Side-chain swaps in a nanobody modelled against a Lactobacillus MerR-type domain

The nanobody covered a largely basic surface, made of helices and neighbouring loops, on an HTH MerR-type domain-containing protein from Lactobacillus. All structures and effects described here were computed, and none was confirmed by experiment.

Target sequence: MTKYHIKDVSETMGISVYTLRYYEKIGVLSFVKRDENGVREFEPRDLVTLNTIECLKKTDMPLKDIKNYLNLIDDGISSADERLQMFVDQK

Starting nanobody: QVQLVESGGGLVQAGGSLRLSCAASGITFSDYDMAWYRQDPGKQRALVARIYSDGDPEYDDSVKGRFTISRDNAKNTVHLQMNSLKPEDTAVYYCNAVNDEEGDAYWGQGTQVTVSS

Computed backbone of the complex, before any changes:
Amino acid sequence: MTKYHIKDVSETMGISVYTLRYYEKIGVLSFVKRDENGVREFEPRDLVTLNTIECLKKTDMPLKDIKNYLNLIDDGISSADERLQMFVDQK
Amino acid sequence: QVQLVESGGGLVQAGGSLRLSCAASGITFSDYDMAWYRQDPGKQRALVARIYSDGDPEYDDSVKGRFTISRDNAKNTVHLQMNSLKPEDTAVYYCNAVNDEEGDAYWGQGTQVTVSS
Repeated sequence: MTKYHIKDVSETMGISVYTLRYYEKIGVLSFVKRDENGVREFEPRDLVTLNTIECLKKTDMPLKDIKNYLNLIDDGISSADERLQMFVDQK
Repeated sequence: QVQLVESGGGLVQAGGSLRLSCAASGITFSDYDMAWYRQDPGKQRALVARIYSDGDPEYDDSVKGRFTISRDNAKNTVHLQMNSLKPEDTAVYYCNAVNDEEGDAYWGQGTQVTVSS
């Protein structure tokens, strides 16, 4: 199982460690787990989610709305209309 | 060498309070996220509370409103104020220090907390 530390993610994604810690602080990275010693471990699927966050930021979506969007993904298909409405409101 | 030394554990009646302390040496304390974990027999350590290097706290849902984590960067200490204690809070509590950028993690020796009914 491939695992990444925050420094590796920063180098791979071009996102500063400062920005990644800020995302964690405001709850955008709640999906990222910590190992048995408390060190953050990113999995490949976490990098995909981070890429989604960066893409949404490019549309000037506020981080609050990005966080809500990510929570709706976890709710599955029933939330699809809500996610679409968020993009409509963004415009 | 890095040392984390816990203190403040003990026996207390349900509804009582304890204050755990952890003194750190051998690290640049302000660079570390500090945490308290608990361990039940035969189980992995579980997060109780964390306080990030910038002072922001995070709590497990089971202790929100009852426990308060704080840090004193001038004294290189982290504290866990444990109020309204319940028998299910009985465990060995460990101090933990992590620097995610360097991948460093350290543990204390643990302090026993026992809450009698």

Residues are numbered sequentially along each chain, without an antibody numbering scheme. In the starting model, binder Asp33 in CDR1 formed a salt bridge with target Arg21, while Asp54 and Asp56 in CDR2 paired with target Lys25. CDR3 and framework Trp107 lay along the target loop from Arg34 to Arg40. Each mutant was built on and compared with the reference, the best design up to that point, and its swaps were carried forward only if it became the new reference.

Mutant 1. R50Y + A105S replaced CDR2 Arg50, which rested against the like-charged target Arg34, and CDR3 Ala105, which packed against target Asn37. Predicted affinity was essentially unchanged. Tyr50 hydrogen-bonded to Arg34 and Ser105 to the Asn37 backbone, but binder Asn96 lost its bond to that backbone and binder Asp100 its salt bridge to Arg34. The gains and losses may have cancelled.

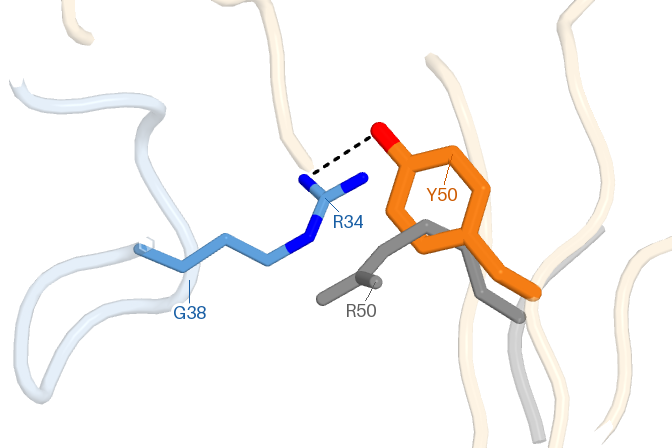
R50Y beside target Arg34 and Gly38, with the old side chain in gray, the new one in orange and target residues in blue. These views use one predicted model apiece and draw its polar contacts as dashes; some don't hold up in repeat predictions, and the text doesn't count them.

Mutant 2. Y52W + D54K altered CDR2, where Tyr52 only grazed target Arg21, Glu24, Arg34 and Arg40, and Asp54 paired with target Lys25. The mutant underperformed in silico. Trp52 lay against Glu24 and Lys25, whereas Lys54 found no stable partner. Turning an acid into a base beside Lys25 was a plausible cause, although the swaps were not tested separately.

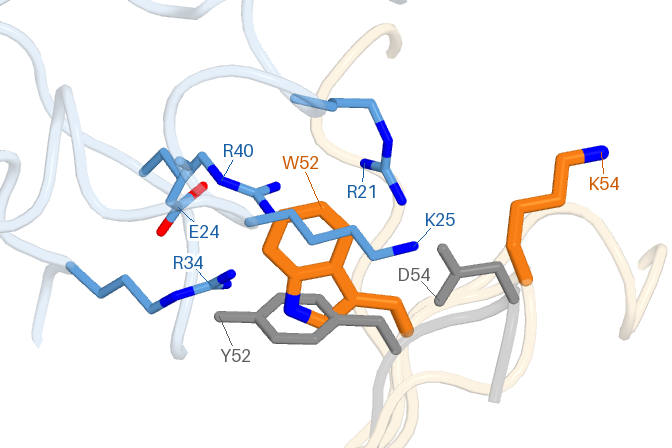
Y52W + D54K with target Arg21, Glu24, Lys25, Arg34 and Arg40.

Mutant 3. D33F + Y52D exchanged Asp33, the CDR1 partner of target Arg21, and the loosely engaged Tyr52. The pair was predicted to be harmless. Phe33 merely brushed Arg21 and target Arg34, Asp52 scarcely reached target Lys25, and binder Asp100 lost its links to Arg34 and the target Arg40 backbone. The contacts did not explain this tolerance, though moving an acid preserved the net charge facing the basic surface.

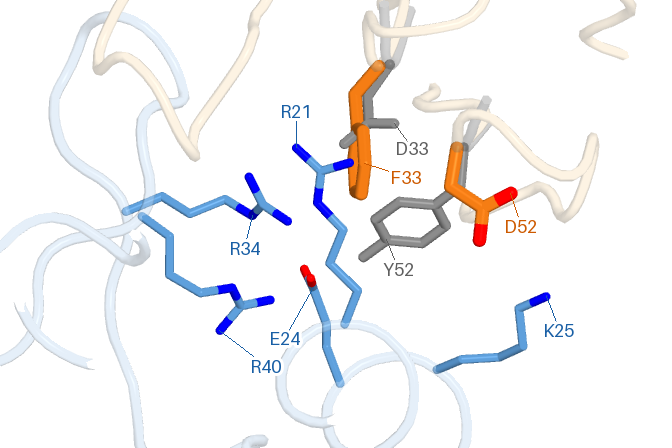
D33F + Y52D near target Arg21, Lys25 and Arg34.

Mutant 4. Y52N + S53D changed Tyr52 and its CDR2 neighbour Ser53, both in only marginal contact with target Arg21. In silico, the mutant matched the reference. Asp53 formed a salt bridge with Arg21, while Asn52 made no lasting contact. Position 53 could thus reach the arginine, but any benefit may have been offset by removal of the aromatic ring.

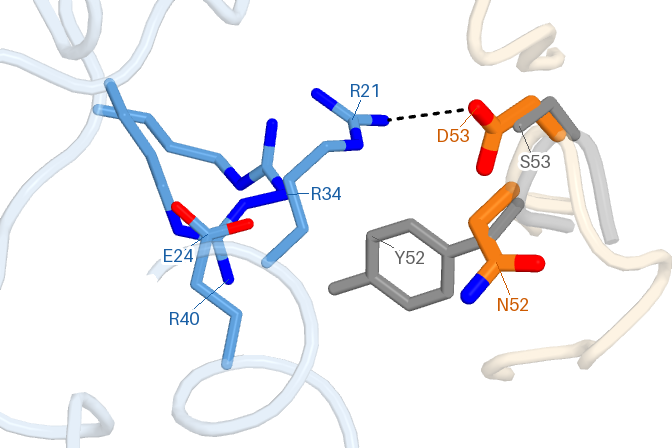
Y52N + S53D with target Arg21, Glu24, Arg34 and Arg40.

Mutant 5. D104K + A105G involved CDR3 Asp104, at the fringe of target Val39, and Ala105, against target Asn37. Predicted affinity rose, and this mutant became the reference. Neither Lys104 nor Gly105 did more than skim the target, and binder Asp100 lost its salt bridge to target Arg34. Binder Trp107, however, moved its hydrogen bond from Asn37 to the backbone of target Glu36. Glycine, being flexible and lacking a side chain, may have let the loops settle together differently, but its effect was not isolated.

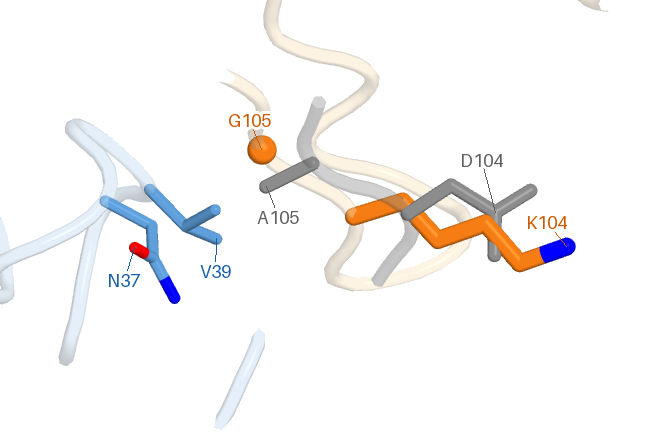
D104K + A105G next to target Asn37 and Val39.

Mutant 6. R50L + Y52F replaced Arg50, still close to target Arg34, and Tyr52, which in the new reference packed against target Glu24 and Lys25. Predicted affinity held steady. Leu50 hardly touched Arg34, and Phe52 kept the packing of the tyrosine. This suggested that the hydroxyl was dispensable here and that the like-charge pairing had cost little.

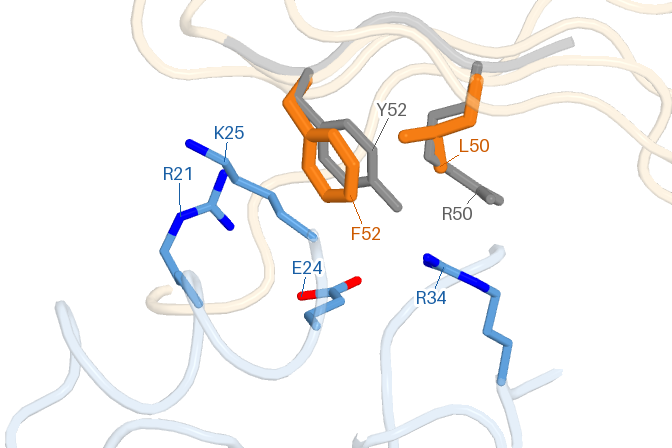
R50L + Y52F facing target Arg21, Glu24, Lys25 and Arg34.

Mutant 7. D33Y + Y106N removed the Asp33 salt bridge to target Arg21 and the ring of CDR3 Tyr106, which lightly touched target Asn37. The combination was predicted to be very harmful. Neither new residue held a contact, although binder Glu101 took up pairing with Arg21. Since Asp33 had been replaced without penalty in mutant 3, suspicion fell on position 106, where the ring may have supported the shape of CDR3.

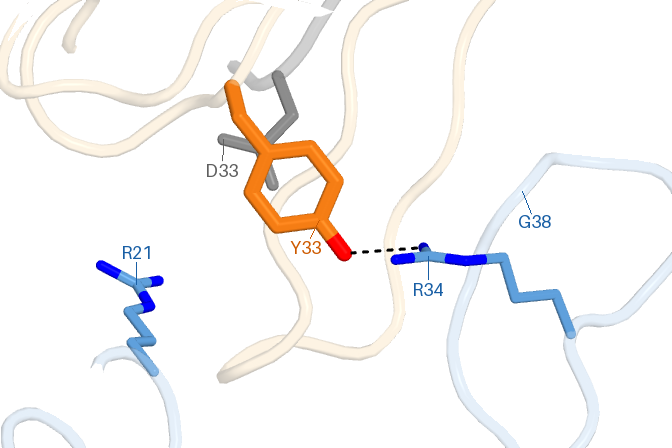
D33Y with target Arg21, Arg34 and Gly38.

Mutant 8. V98I + Y106N combined the same swap at Tyr106 with one at CDR3 Val98, which sat against target Gly38 and Val39. Predicted affinity fell sharply. Ile98 retained that packing, and Asn106 again had no steady partner. Binder Asp100 traded its packing and backbone bond at target Arg40 for a salt bridge, and binder Tyr52 left target Glu24. A second large loss with Y106N strengthened the case for a supporting role of Tyr106, without clearing the larger isoleucine.

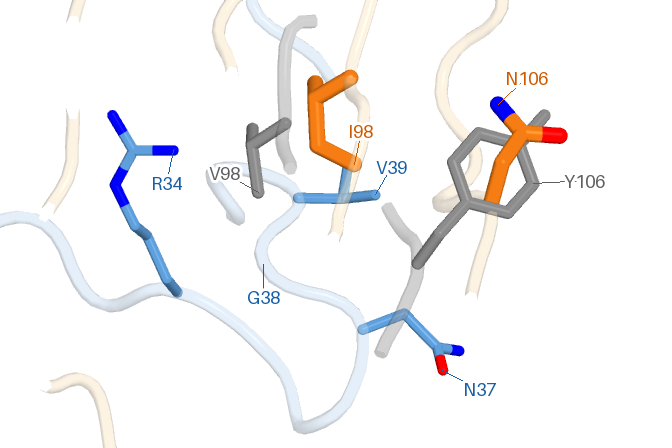
V98I + Y106N along target Arg34, Asn37, Gly38 and Val39.

Mutant 9. D33W + E101Y put aromatic rings in place of Asp33, paired with target Arg21, and CDR3 Glu101, resting on target Val17. This mutant underperformed the reference in silico. Trp33 packed against Arg21 and target Glu24, and Tyr101 against Val17 and target Lys7, but binder Asp100 lost its hold on target Arg40. The added packing apparently did not repay that loss and the removal of acids from a basic site.

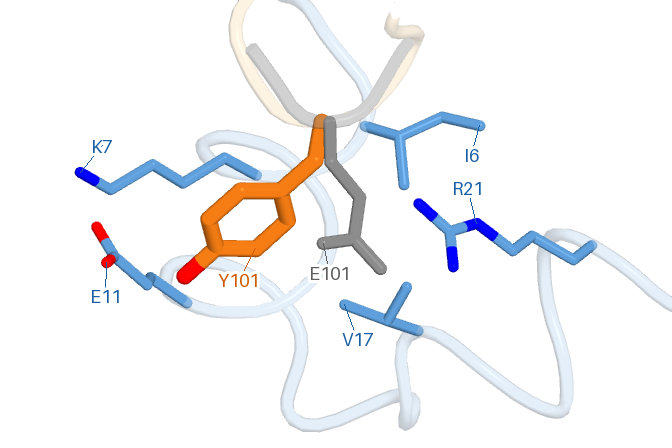
E101Y among target Ile6, Lys7, Glu11, Val17 and Arg21.

Mutant 10. E101Y + K104E again replaced Glu101 at target Val17, this time along with Lys104, which barely reached target Val39. The swaps were predicted to be neutral. Tyr101 spread over target Ile6, Lys7 and Val17, Glu104 stayed peripheral, and binder Asp100 regained its salt bridge to target Arg34. Lysine therefore seemed inessential at 104, and the acid there may have compensated for the one removed at 101.

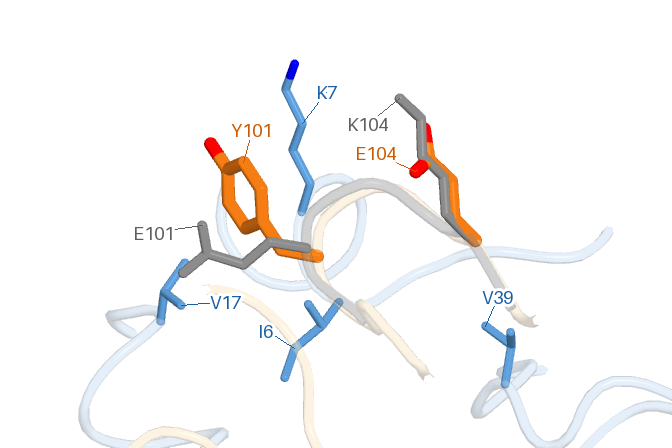
E101Y + K104E with target Ile6, Lys7, Val17 and Val39.

Mutant 11. V98P + G103I changed Val98, against target Gly38 and Val39, and CDR3 Gly103, at the margin of target His5 and Val39. Predicted affinity fell. Pro98 kept the valine's contacts and Ile103 reached His5, but binder Asp33 switched from target Arg21 to Arg40, and binder Tyr52 came away from target Glu24 and Lys25. Proline constrains the backbone, so a reshaped CDR3 may have shifted the whole nanobody.

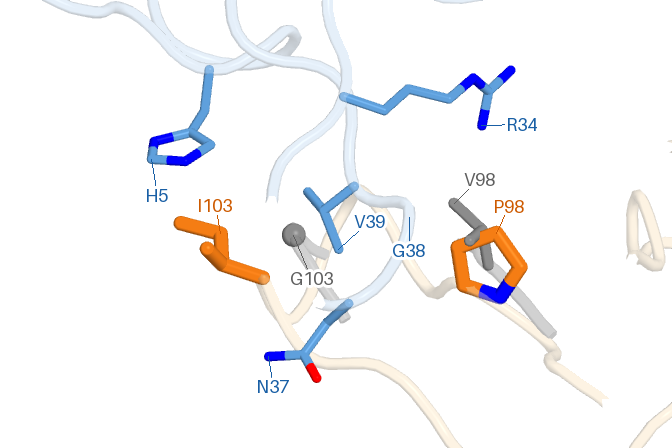
V98P + G103I with target His5, Asn37, Gly38 and Val39.

Mutant 12. E101Y + G105A paired the swap of Glu101, on target Val17, with a reversion of Gly105, which only skimmed target Asn37 and Val39. Together they were predicted to be harmful. Tyr101 contacted Val17 and target Lys7, and Ala105 packed against Asn37 once more. Binder Trp107 returned its hydrogen bond from the target Glu36 backbone to Asn37, undoing the shift of mutant 5. That pointed to a preference for glycine at 105, though the lost acid at 101 may have contributed.

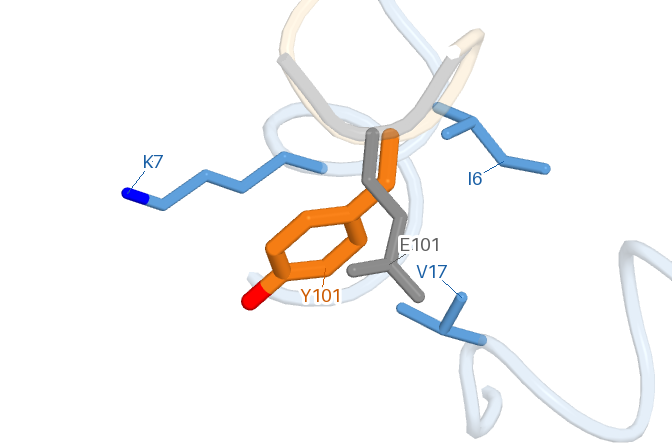
E101Y beside target Ile6, Lys7 and Val17.

Mutant 13. V98W + E101W introduced tryptophans at Val98, next to target Gly38 and Val39, and at Glu101, next to target Val17. In silico, the mutant underperformed by a wide margin. No reliable binding arrangement emerged, so new contacts could not be assigned. Position 101 had accommodated a ring in mutant 10, making crowding at 98 the likelier explanation.

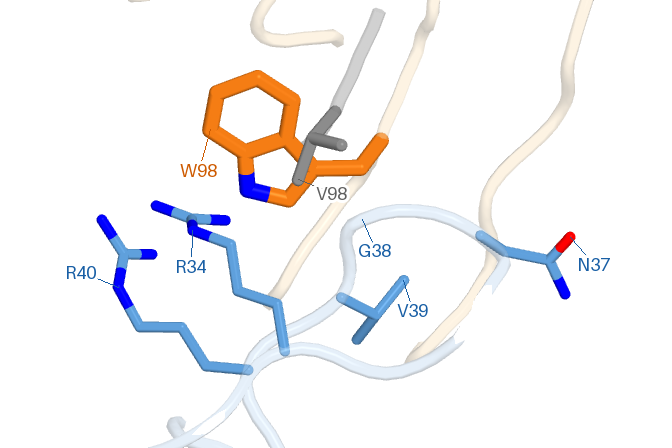
V98W with target Arg34 and the segment from Asn37 to Arg40.

Mutant 14. S53Y + G105E enlarged Ser53, at the edge of target Arg21, and Gly105, close to target Asn37 and Val39. Predicted affinity dropped steeply. The complex could not be modelled with confidence. A glutamate may have been hard to bury against the uncharged tip of the target loop, but the bulk of Tyr53 could also have interfered.

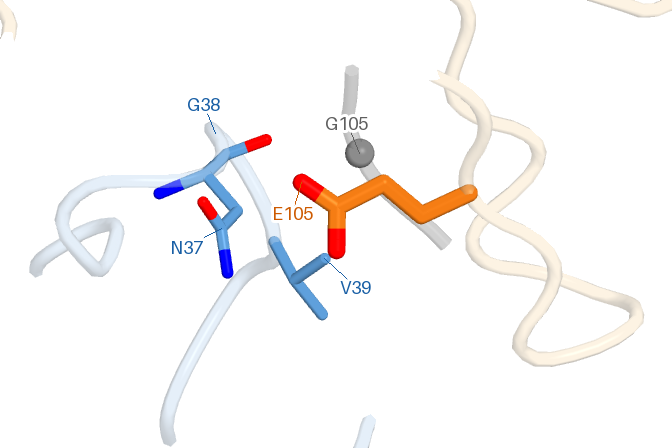
G105E near target Asn37, Gly38 and Val39.

Mutant 15. Y52L + G105I placed branched aliphatic residues at Tyr52, which lay on target Glu24 and Lys25, and at Gly105, beside target Asn37. The reference outperformed this mutant in silico. Leu52 only brushed target Arg34 and Arg40. Ile105 packed against Asn37 and target Val39, yet binder Trp107 lost its bond to the target Glu36 backbone, as it had with alanine. Both that shift and the missing ring at 52 could have outweighed the extra contact.

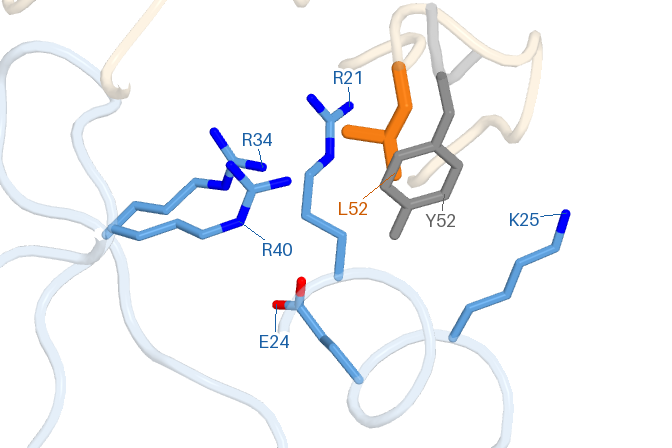
Y52L with target Glu24, Lys25, Arg34 and Arg40.

Mutant 16. R50H + G105D replaced Arg50, against target Arg34, and Gly105, near target Asn37 and Val39. The pair was predicted to be severely harmful. Placement of the nanobody was too uncertain to read contacts. Position 50 had accepted tyrosine and leucine, so this result, taken with mutant 14, suggested that an acid was poorly suited to 105.

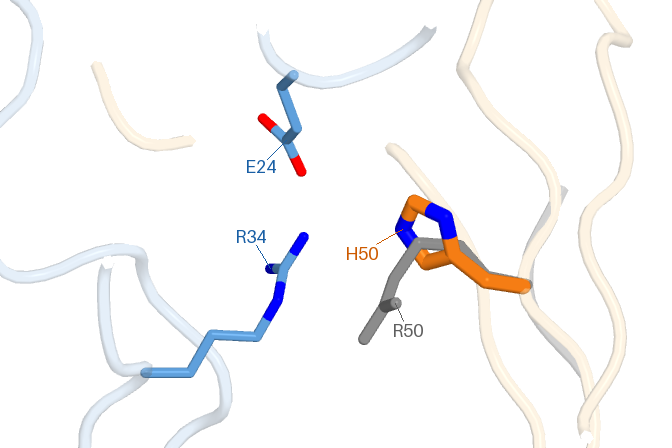
R50H, laid onto the earlier design's pose, with target Glu24 and Arg34.

Mutant 17. D100T + G103Y altered Gly103, just short of target His5, and CDR3 Asp100. In the reference, this aspartate paired with target Arg21, lay near the like-charged target Glu24, and both packed against target Arg40 and hydrogen-bonded to its backbone. Predicted affinity declined. Thr100 offered only a hydrogen bond to Arg21, while Tyr103 rested on His5. Losing an acid in the midst of the arginines was the probable cost.

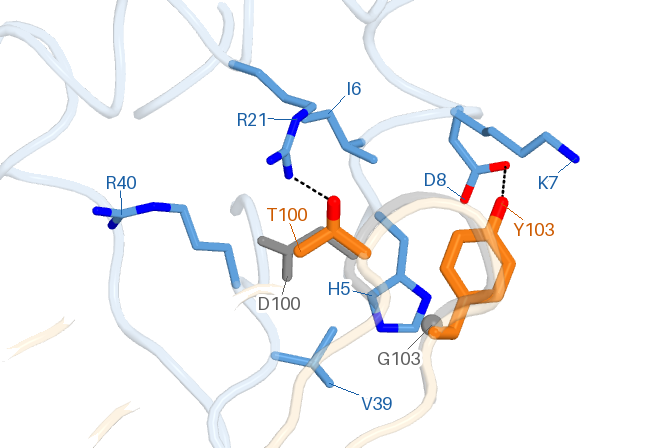
D100T + G103Y with target His5, Asp8, Arg21, Val39 and Arg40.

Mutant 18. D56Y + G103R exchanged CDR2 Asp56, which packed and paired with target Lys25, and Gly103, on the outskirts of target His5 and Val39. The mutant outperformed the reference in silico and replaced it. Tyr56 kept the packing on Lys25 without the charge. Arg103 lay against His5 and formed a salt bridge with target Asp8. Isoleucine and tyrosine had also reached His5, in mutants that underperformed, so the charge pair was an attractive explanation, though Tyr56 may have shared in the gain.

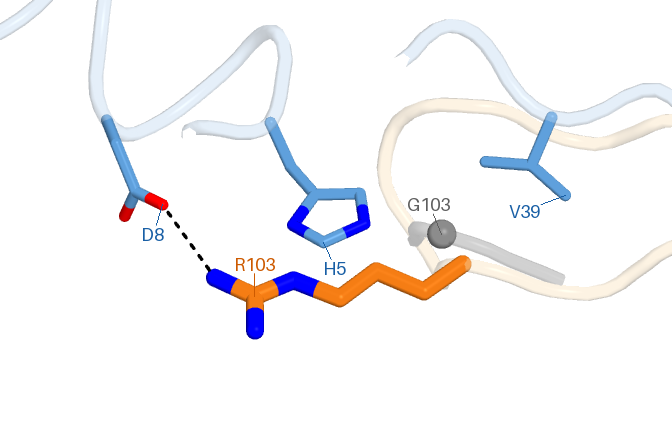
G103R with target His5, Asp8 and Val39.

Mutant 19. S53E + D100E lengthened Ser53, by now hydrogen-bonded to target Arg21, and Asp100, which packed against target Ile6 and Arg40 and engaged both the charge and the backbone of Arg40. The swaps were predicted to be helpful and were kept. Glu53 bridged Arg21 and target Lys25. Glu100 retained the packing and backbone bond, extended onto target Val39, and paired with target Arg34 instead of Arg40, despite lying near target Glu24. The longer reach of glutamate probably suited these spread-out basic groups, although neither swap was assessed alone.

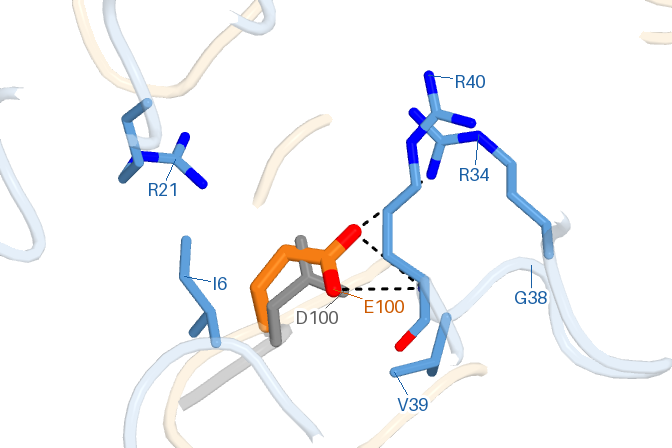
D100E with target Ile6, Arg21, Arg34, Val39 and Arg40.

Mutant 19 was the best design overall and carried S53E + D56Y + D100E + G103R + D104K + A105G. It far outperformed the starting nanobody in silico, and its interface was modelled with confidence.

Final nanobody: QVQLVESGGGLVQAGGSLRLSCAASGITFSDYDMAWYRQDPGKQRALVARIYEDGYPEYDDSVKGRFTISRDNAKNTVHLQMNSLKPEDTAVYYCNAVNEEERKGYWGQGTQVTVSS

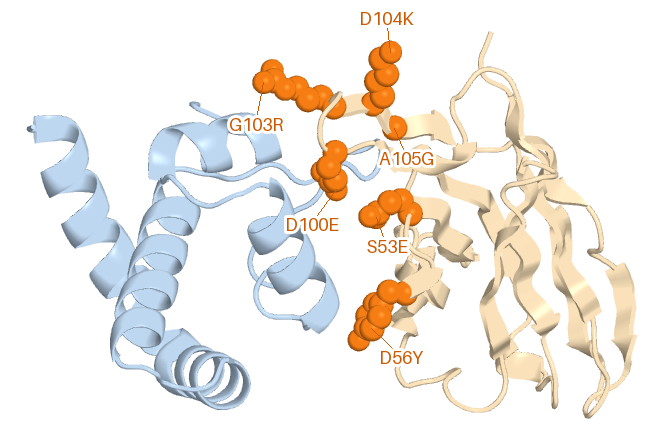
The whole final complex, with the target in pale blue, the binder in pale orange and side chains that differ from the start as orange spheres.

Taken together, the predictions favored acids facing the target's basic centre: binder Asp33 at Arg21, Glu53 between Arg21 and Lys25, Asp54 at Lys25, and Glu100 at Arg34 and the Arg40 backbone. At the edge, where the target presented Asp8, they favored arginine at binder position 103. Aromatic rings suited binder positions 52 and 56, lying against target Lys25. Along the target loop from Glu36 to Val39, the preferred binder kept Asn96 and Trp107 for backbone hydrogen bonds, a compact Val98 for packing and glycine at 105, with Tyr106 as a probable support. Positions 50 and 104 appeared permissive.

Because swaps came in pairs, these assignments remained inferences. The predictions argued against an acid or added bulk at 105, departures from valine at 98, asparagine at 106, a base at 54 and loss of the acid at 100. Extra packing contacts were not in themselves enough to raise predicted affinity.